Biochemist: The target is a VapC family toxin from a type II toxin-antitoxin system of Caulobacter.

Target sequence: MRLLIDTHVLIWSLTDQAKLSPAVAGAMLDLNNEIFVSAVSIYEVLYKRLRARGTSLERMPVDLEKVVQDQGLSWLPILPGDCAAAAALPDHHRDPWDRILVAQAKRGDLLLATVDEEVRAYDVPILW

Starting minibinder: MDEAFVAAVRIAQHLRHRPSLSTREAWLRELQFLERKYRNDPDKRDQALYLIEKARAAIAEAQ

Backbone model:
Amino acid sequence: MRLLIDTHVLIWSLTDQAKLSPAVAGAMLDLNNEIFVSAVSIYEVLYKRLRARGTSLERMPVDLEKVVQDQGLSWLPILPGDCAAAAALPDHHRDPWDRILVAQAKRGDLLLATVDEEVRAYDVPILW
Amino acid sequence: MDEAFVAAVRIAQHLRHRPSLSTREAWLRELQFLERKYRNDPDKRDQALYLIEKARAAIAEAQ
């Protein structure tokens, strides 16, 4: 399968794998699956790391881009069309980070790994 | 702890790119080190061994 992991899944896969569902953890361990990370998740993590001292984000590496690449995960760039599609989404979920992830998952025909049930309203396949 | 999971994910995802024999040998040494590290930790040993064996199986299957 081709799986886009959300920002929480990225963080937990590096810091607290017990918080991953068995389905998501199993998918990431399967060599037949391609695991994607959005450029938007790098921005969200690094932005929040500067503001969230004393959390699991404090343990995140400073060069998260290199860490993701060293993990063999595939980058998913943000295209202008992803931003336009995210802005046009119905108001089921207001988080701008997650709206971009939904748009990218739809463009790429990707499963979205997320614990957030609210994103199911966007008719995107979910893994959890 | 999570270092066994991180290593297992890294190995599985890089196997898609047909790594060299020396790279696979280095991963097997890393897995052996992790197994030894957790061998005497009763709280983490079973989970670490599960992850290590999944990574070993993936290396063997990808040959």

Structural biologist: Every structure and every change in binding we discuss is a computed prediction, not a measurement.

Biochemist: The first mutant changes the binder's Asp2 to Ala, Val6 to Thr, Val9 to Gln and His14 to Tyr. What happens?

Structural biologist: Predicted binding is greatly reduced, so the starting design remains the running best. Originally, Asp2 in the binder's opening loop hydrogen-bonds to the backbone of target Asp16 and Gln17. Along binder helix 1, Val6 meets target Leu14, Val9 meets target Met28 and Leu29, and His14 bonds to the backbone of target Asp70 and Gly72. The mutant cannot be placed reliably, and no single mutation can be blamed.

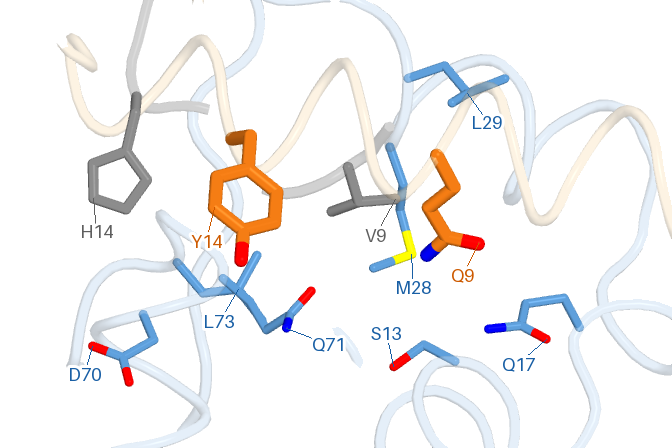
Val9 to Gln and His14 to Tyr near target Met28, Leu29 and Asp70, with old side chains gray, new ones orange and target residues blue. These views use one predicted model apiece and draw its polar contacts as dashes; the text goes by what most predictions agree on, which may be fewer bonds.

Biochemist: What about binder Val9 to Met alone?

Structural biologist: The modelled interaction gets weaker. Methionine keeps target Met28 and reaches Ser13 and Gln71, but gives up Leu29. Binder Gln47 and Leu51 also lose target Gln17 and Leu29, respectively, suggesting that the longer side chain disturbs the fit.

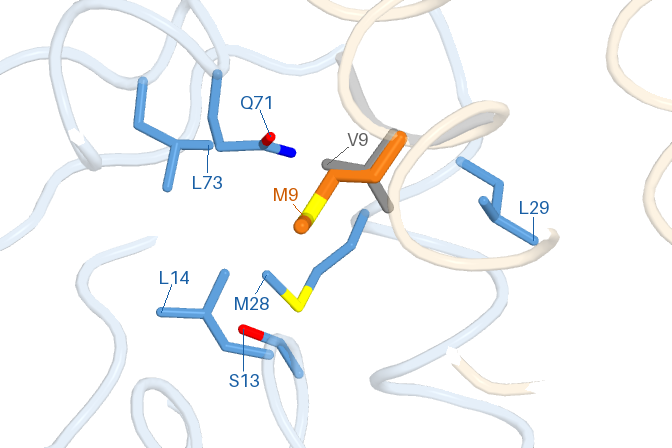
Val9 to Met, with target Ser13, Met28, Leu29 and Gln71.

Biochemist: And Ala8 to Leu, Gln13 to Arg, Arg16 to Lys and Ala58 to Leu in the binder?

Structural biologist: That mutant is inferior by the score. In helix 1, Leu8 rests more fully against target Leu29, and Arg13 adds hydrogen bonds to the target backbone at Asp30 and Gly72. However, Lys16 lacks the arginine's salt bridge to target Glu34, and binder Val9 loses target Met28. Leu58, in helix 3, makes no lasting contact. Extra hydrogen bonds do not guarantee a better design.

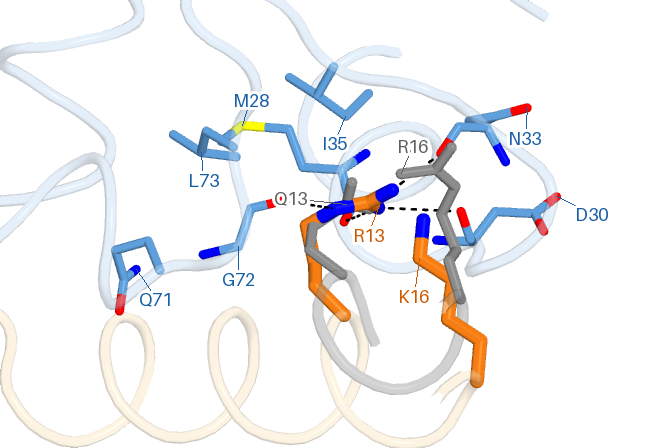
Gln13 to Arg and Arg16 to Lys, with target Met28, Asp30, Asn33 and Gly72.

Biochemist: Suppose the binder takes Val6 to Ile, Arg16 to Lys, Gln47 to Asn and Ala58 to Leu?

Structural biologist: Predicted affinity rises, and all four mutations enter the running best. Ile6 keeps the contact with target Leu14 and the backbone hydrogen bond with Gln71, while Asn47 in helix 3 still bonds to target Gln17. Lys16 trades the salt bridge for a bond to the backbone of target Asn33, and Leu58 only grazes target Leu29 and Leu31. Binder Phe5 also gains target Met28. Better hydrophobic packing may contribute, but no mutation is isolated.

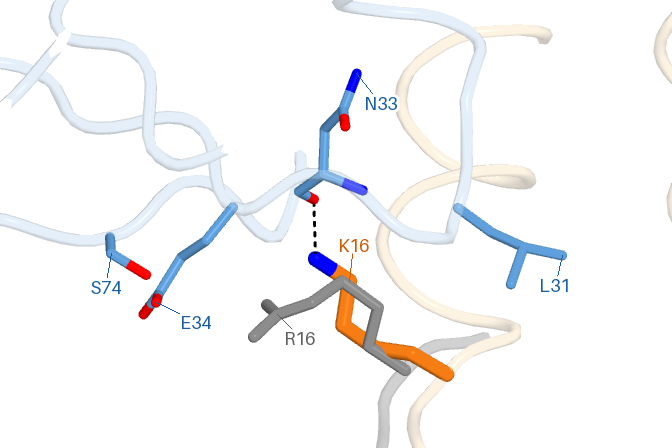
Arg16 to Lys, with target Leu31, Asn33 and Glu34.

Biochemist: How does binder His14 to Arg fare?

Structural biologist: It is predicted to be neutral, so histidine stays. Arginine lies against target Gln71 and Gly72 without the histidine's bonds to the backbone, while binder Gln13 picks up target Ile35 and Leu73. These gains and losses may cancel.

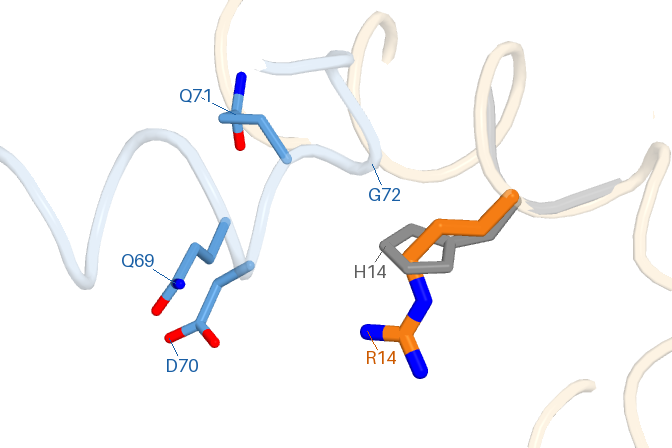
His14 to Arg, with target Asp70, Gln71 and Gly72.

Biochemist: Further along binder helix 1, what does His17 to Glu do?

Structural biologist: Predicted binding is essentially unchanged, and the mutation is not kept. Neither side chain engages the target consistently, which probably explains why the added charge matters little.

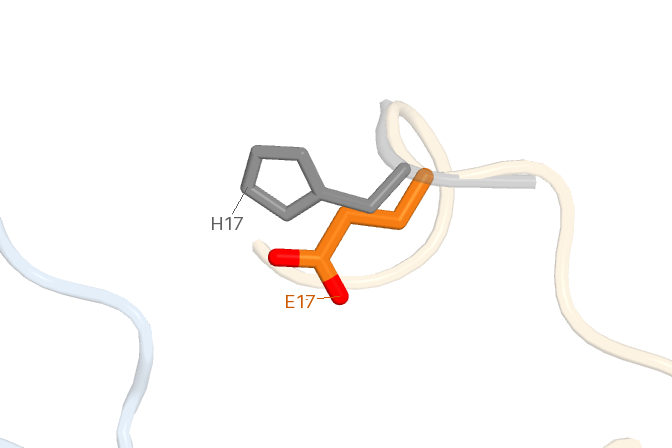
His17 to Glu, with no target residue near enough to draw.

Biochemist: And binder Ile6 to Met?

Structural biologist: Predicted affinity stays about level, so isoleucine remains. Methionine preserves the contact with target Leu14 and adds packing against Gln71, while binder Asp2 stops leaning on target Gln17. Either hydrophobic side chain seems able to cover that leucine.

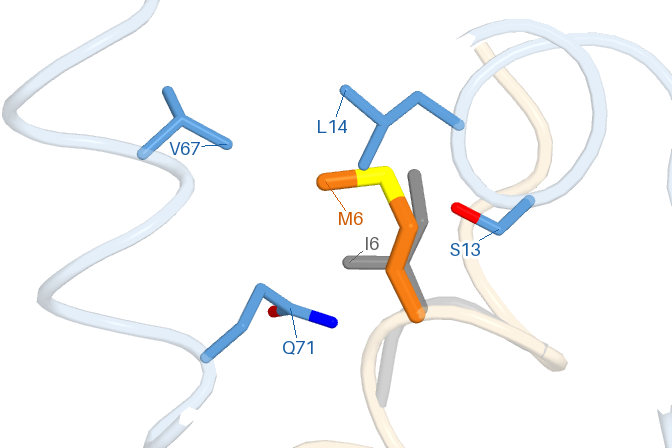
Ile6 to Met, with target Leu14 and Gln71.

Biochemist: In binder helix 3, what comes of Asp43 to Arg?

Structural biologist: The modelled interaction gets stronger, making this the running best. Aspartate has no persistent partner, whereas arginine reaches target Gln17 and Ala18. Its length plausibly extends the interface, though no salt bridge appears. Contacts shift elsewhere too: binder Asp2 settles against target Thr15 and Asp16, and binder Arg10 leaves target Asp70.

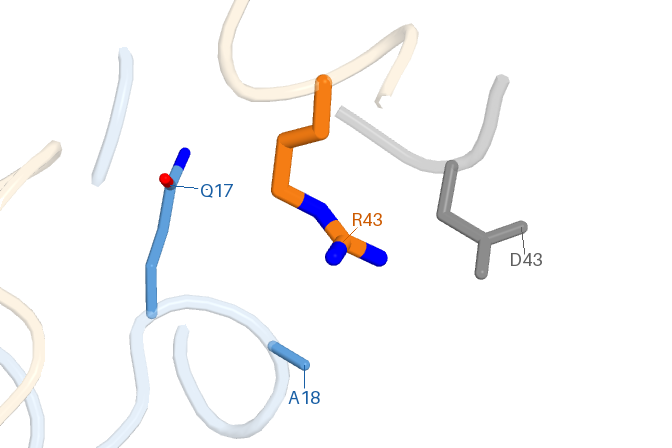
Asp43 to Arg beside target Gln17 and Ala18, with the old binder overlaid on the new pose.

Biochemist: What if the binder reverts Lys16 to Arg?

Structural biologist: The two are about equal by the score, and lysine stays. Lysine touches target Leu31 and bonds to the backbone of Asn33. Arginine adds a bond to the target's Leu31 backbone and contacts with Asn33 and Glu34, but binder Gln13 loses its bond to target Met28. Either long, positive side chain appears to serve.

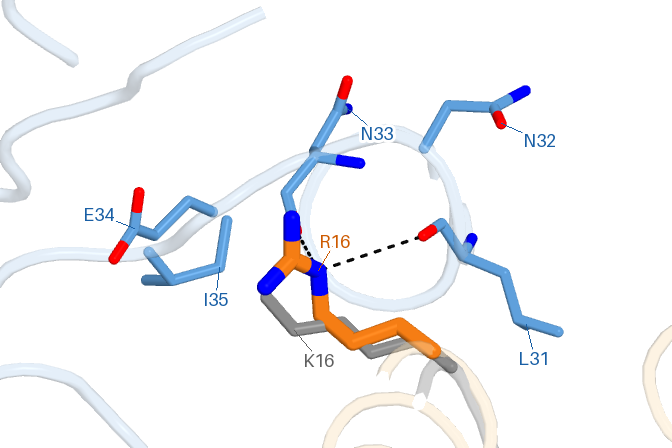
Lys16 to Arg, with target Leu31, Asn33 and Glu34.

Biochemist: How about Met1 to Gln, Phe5 to Leu, Ile6 to Phe and Arg10 to Ile in the binder?

Structural biologist: Predicted affinity falls sharply. In the running best, Met1 and Ile6 cover target Leu14, Arg10 lies against target Gln71, and Phe5 nestles among target Ser13, Gln17, Leu20, Ala25, Met28 and Leu29. Reshaping all these at once may spoil the fit, but the mutant has no dependable docking to show how.

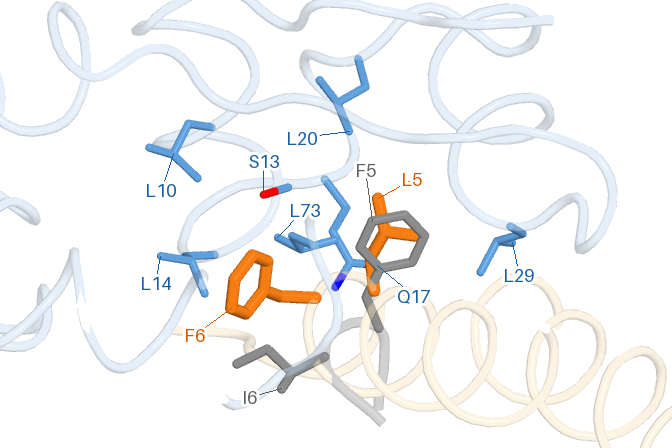
Phe5 to Leu and Ile6 to Phe, with target Ser13, Leu14, Leu20 and Leu29.

Biochemist: What does binder Tyr50 to Asn do?

Structural biologist: It is predicted to be deleterious. The tyrosine extends from helix 3 onto target Leu29, a contact the small, polar asparagine does not maintain. Binder Gln13 and His14 gain bonds to the target backbone, while binder Asp2 loses packing. I infer that the ring is useful cover for the leucine.

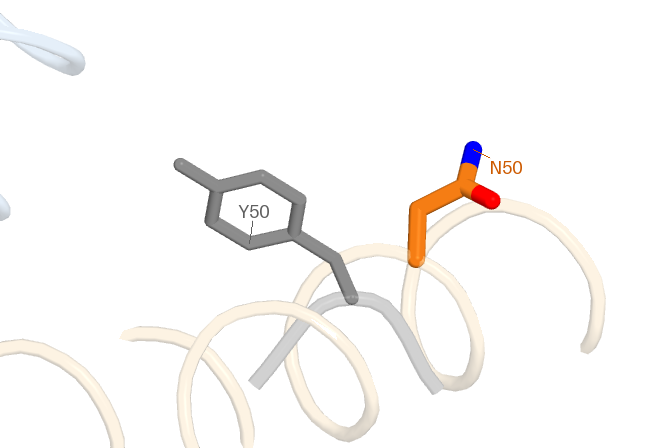
Tyr50 to Asn, with the old binder overlaid on the new pose and no target residue near enough to draw.

Biochemist: And the binder mutant with Ile6 to Ala, Ala8 to Arg, Leu15 to Ile and Tyr50 to Gln?

Structural biologist: It is far inferior by the score. Ala6 has a backbone hydrogen bond with target Gln71 but loses Leu14, and Gln50 loses target Leu29. Arg8 merely brushes that same Leu29, as alanine does, and Ile15 keeps target Leu31. The lost hydrophobic contacts are the likeliest cause, although the mutations cannot be separated.

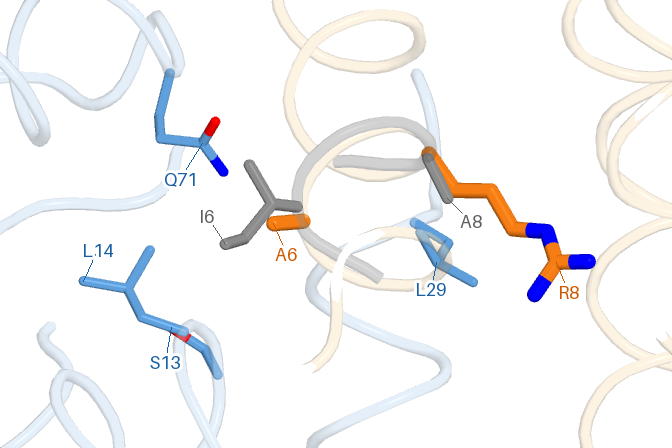
Ile6 to Ala and Ala8 to Arg, with target Leu14, Leu29 and Gln71.

Biochemist: What happens with Leu51 to Phe in binder helix 3?

Structural biologist: Predicted binding is reduced. Leucine only skims target Leu29 and Leu31, while phenylalanine presses against target Gln17 and Leu29. Meanwhile, binder Met1 and Asp2 lose their interactions with target Leu14. The ring may win its contacts at the expense of the binder's opening loop.

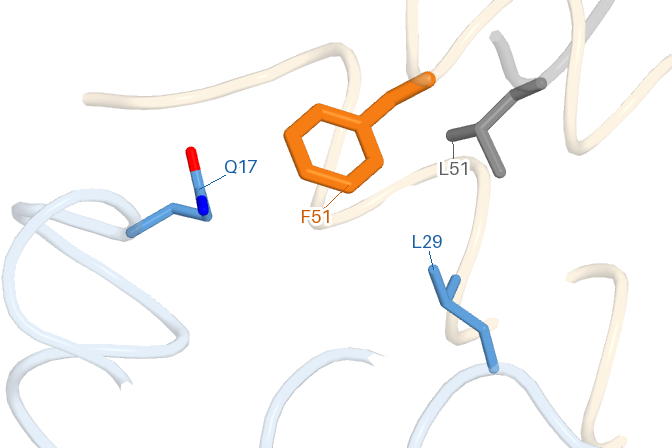
Leu51 to Phe beside target Gln17 and Leu29, with the old binder overlaid on the new pose.

Biochemist: Suppose the binder takes Phe5 to Asn, Gln13 to Leu, Arg43 to Val and Leu51 to Glu?

Structural biologist: The modelled interaction gets much weaker, and no trustworthy arrangement emerges. Asn5 offers a polar group to a largely hydrophobic site, Leu13 cannot make the glutamine's bond to the backbone of target Met28, Val43 probably falls short of target Gln17 and Ala18, and Glu51 puts charge near target leucines. Any of these could contribute.

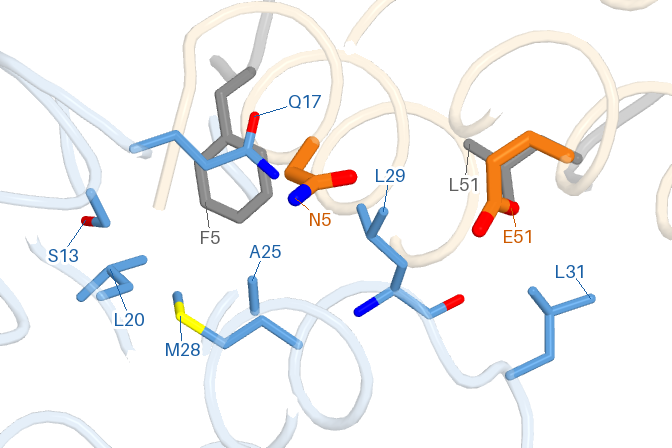
Phe5 to Asn and Leu51 to Glu near target Leu20, Met28, Leu29 and Leu31, with the mutant overlaid on the earlier pose.

Biochemist: What about binder Phe5 to Leu by itself?

Structural biologist: Predicted affinity falls steeply. Leucine retains target Ser13 and Gln17 but loses Leu20, Ala25, Met28 and Leu29, the hydrophobic part of the site. Being nonpolar is apparently insufficient here; the ring's size and shape seem necessary to span the pocket.

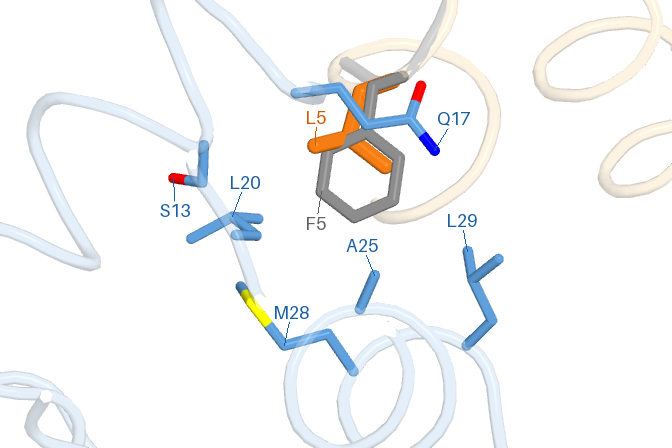
Phe5 to Leu, with target Ser13, Gln17, Leu20, Ala25, Met28 and Leu29.

Biochemist: And binder Asp2 to Thr?

Structural biologist: That is predicted to be strongly deleterious, even though it removes a negative charge beside target Asp16. Aspartate bonds to the backbone of target Gln17, and its own backbone bonds to that of target Leu14. Threonine bonds to the backbone of target Thr15 instead. Binder Met1 and Arg43 also lose their contacts, so aspartate may help seat this end of the binder.

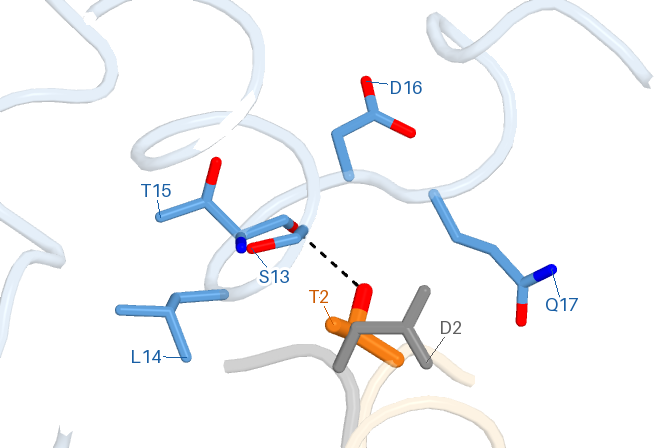
Asp2 to Thr, with target Leu14, Thr15, Asp16 and Gln17.

Biochemist: How does binder Lys16 to Asp fare?

Structural biologist: Predicted binding is greatly reduced, and the mutant's position on the target is uncertain. Aspartate is short for reaching target Leu31, and its side chain cannot donate a hydrogen bond to the backbone of target Asn33. It may also repel target Glu34, which would fit lysine and arginine both being tolerated.

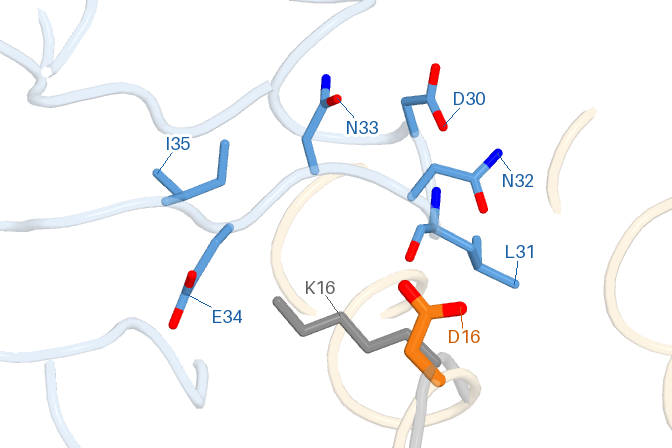
Lys16 to Asp near target Leu31, Asn33 and Glu34, with the mutant overlaid on the earlier pose.

Biochemist: Which design is best overall?

Structural biologist: The one carrying Val6 to Ile, Arg16 to Lys, Asp43 to Arg, Gln47 to Asn and Ala58 to Leu. It is far superior to the start by the score, and its interface is predicted with confidence.

Its sequence: MDEAFIAAVRIAQHLKHRPSLSTREAWLRELQFLERKYRNDPRKRDNALYLIEKARALIAEAQ

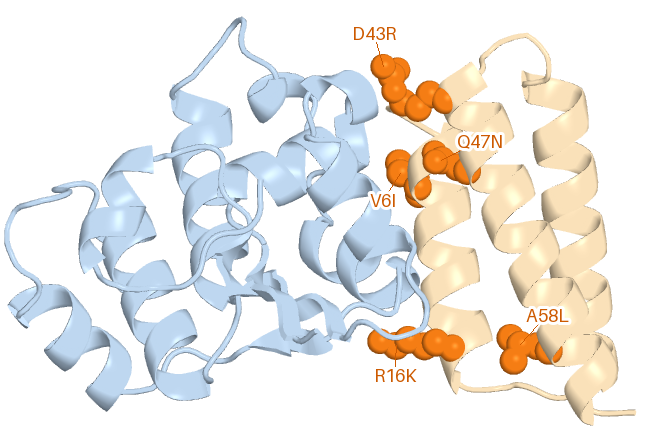
The whole final complex, with the target pale blue, the binder pale orange and side chains that differ from the start as orange spheres.

Biochemist: So what does this target want from a binder?

Structural biologist: The predictions favor a hydrophobic face on binder helix 1: aromatic Phe5 reaching target Leu20, Ala25, Met28 and Leu29, isoleucine or methionine at position 6 against target Leu14, and compact Val9 against target Met28 and Leu29. From helix 3, Tyr50 adds cover for target Leu29.

Around that core, they favor binder Asp2 bonding to the target backbone, lysine or arginine at position 16 near target Asn33 and Glu34, and Arg43 reaching target Gln17 and Ala18. Binder Gln13 and Asn47 supply hydrogen bonds, though neither is changed alone, and positions 14 and 17 tolerate the single mutations tried there.

They disfavor shrinking the binder's rings at positions 5 and 50, adding bulk at 9 or 51, replacing Asp2 with threonine, and putting a negative charge at 16.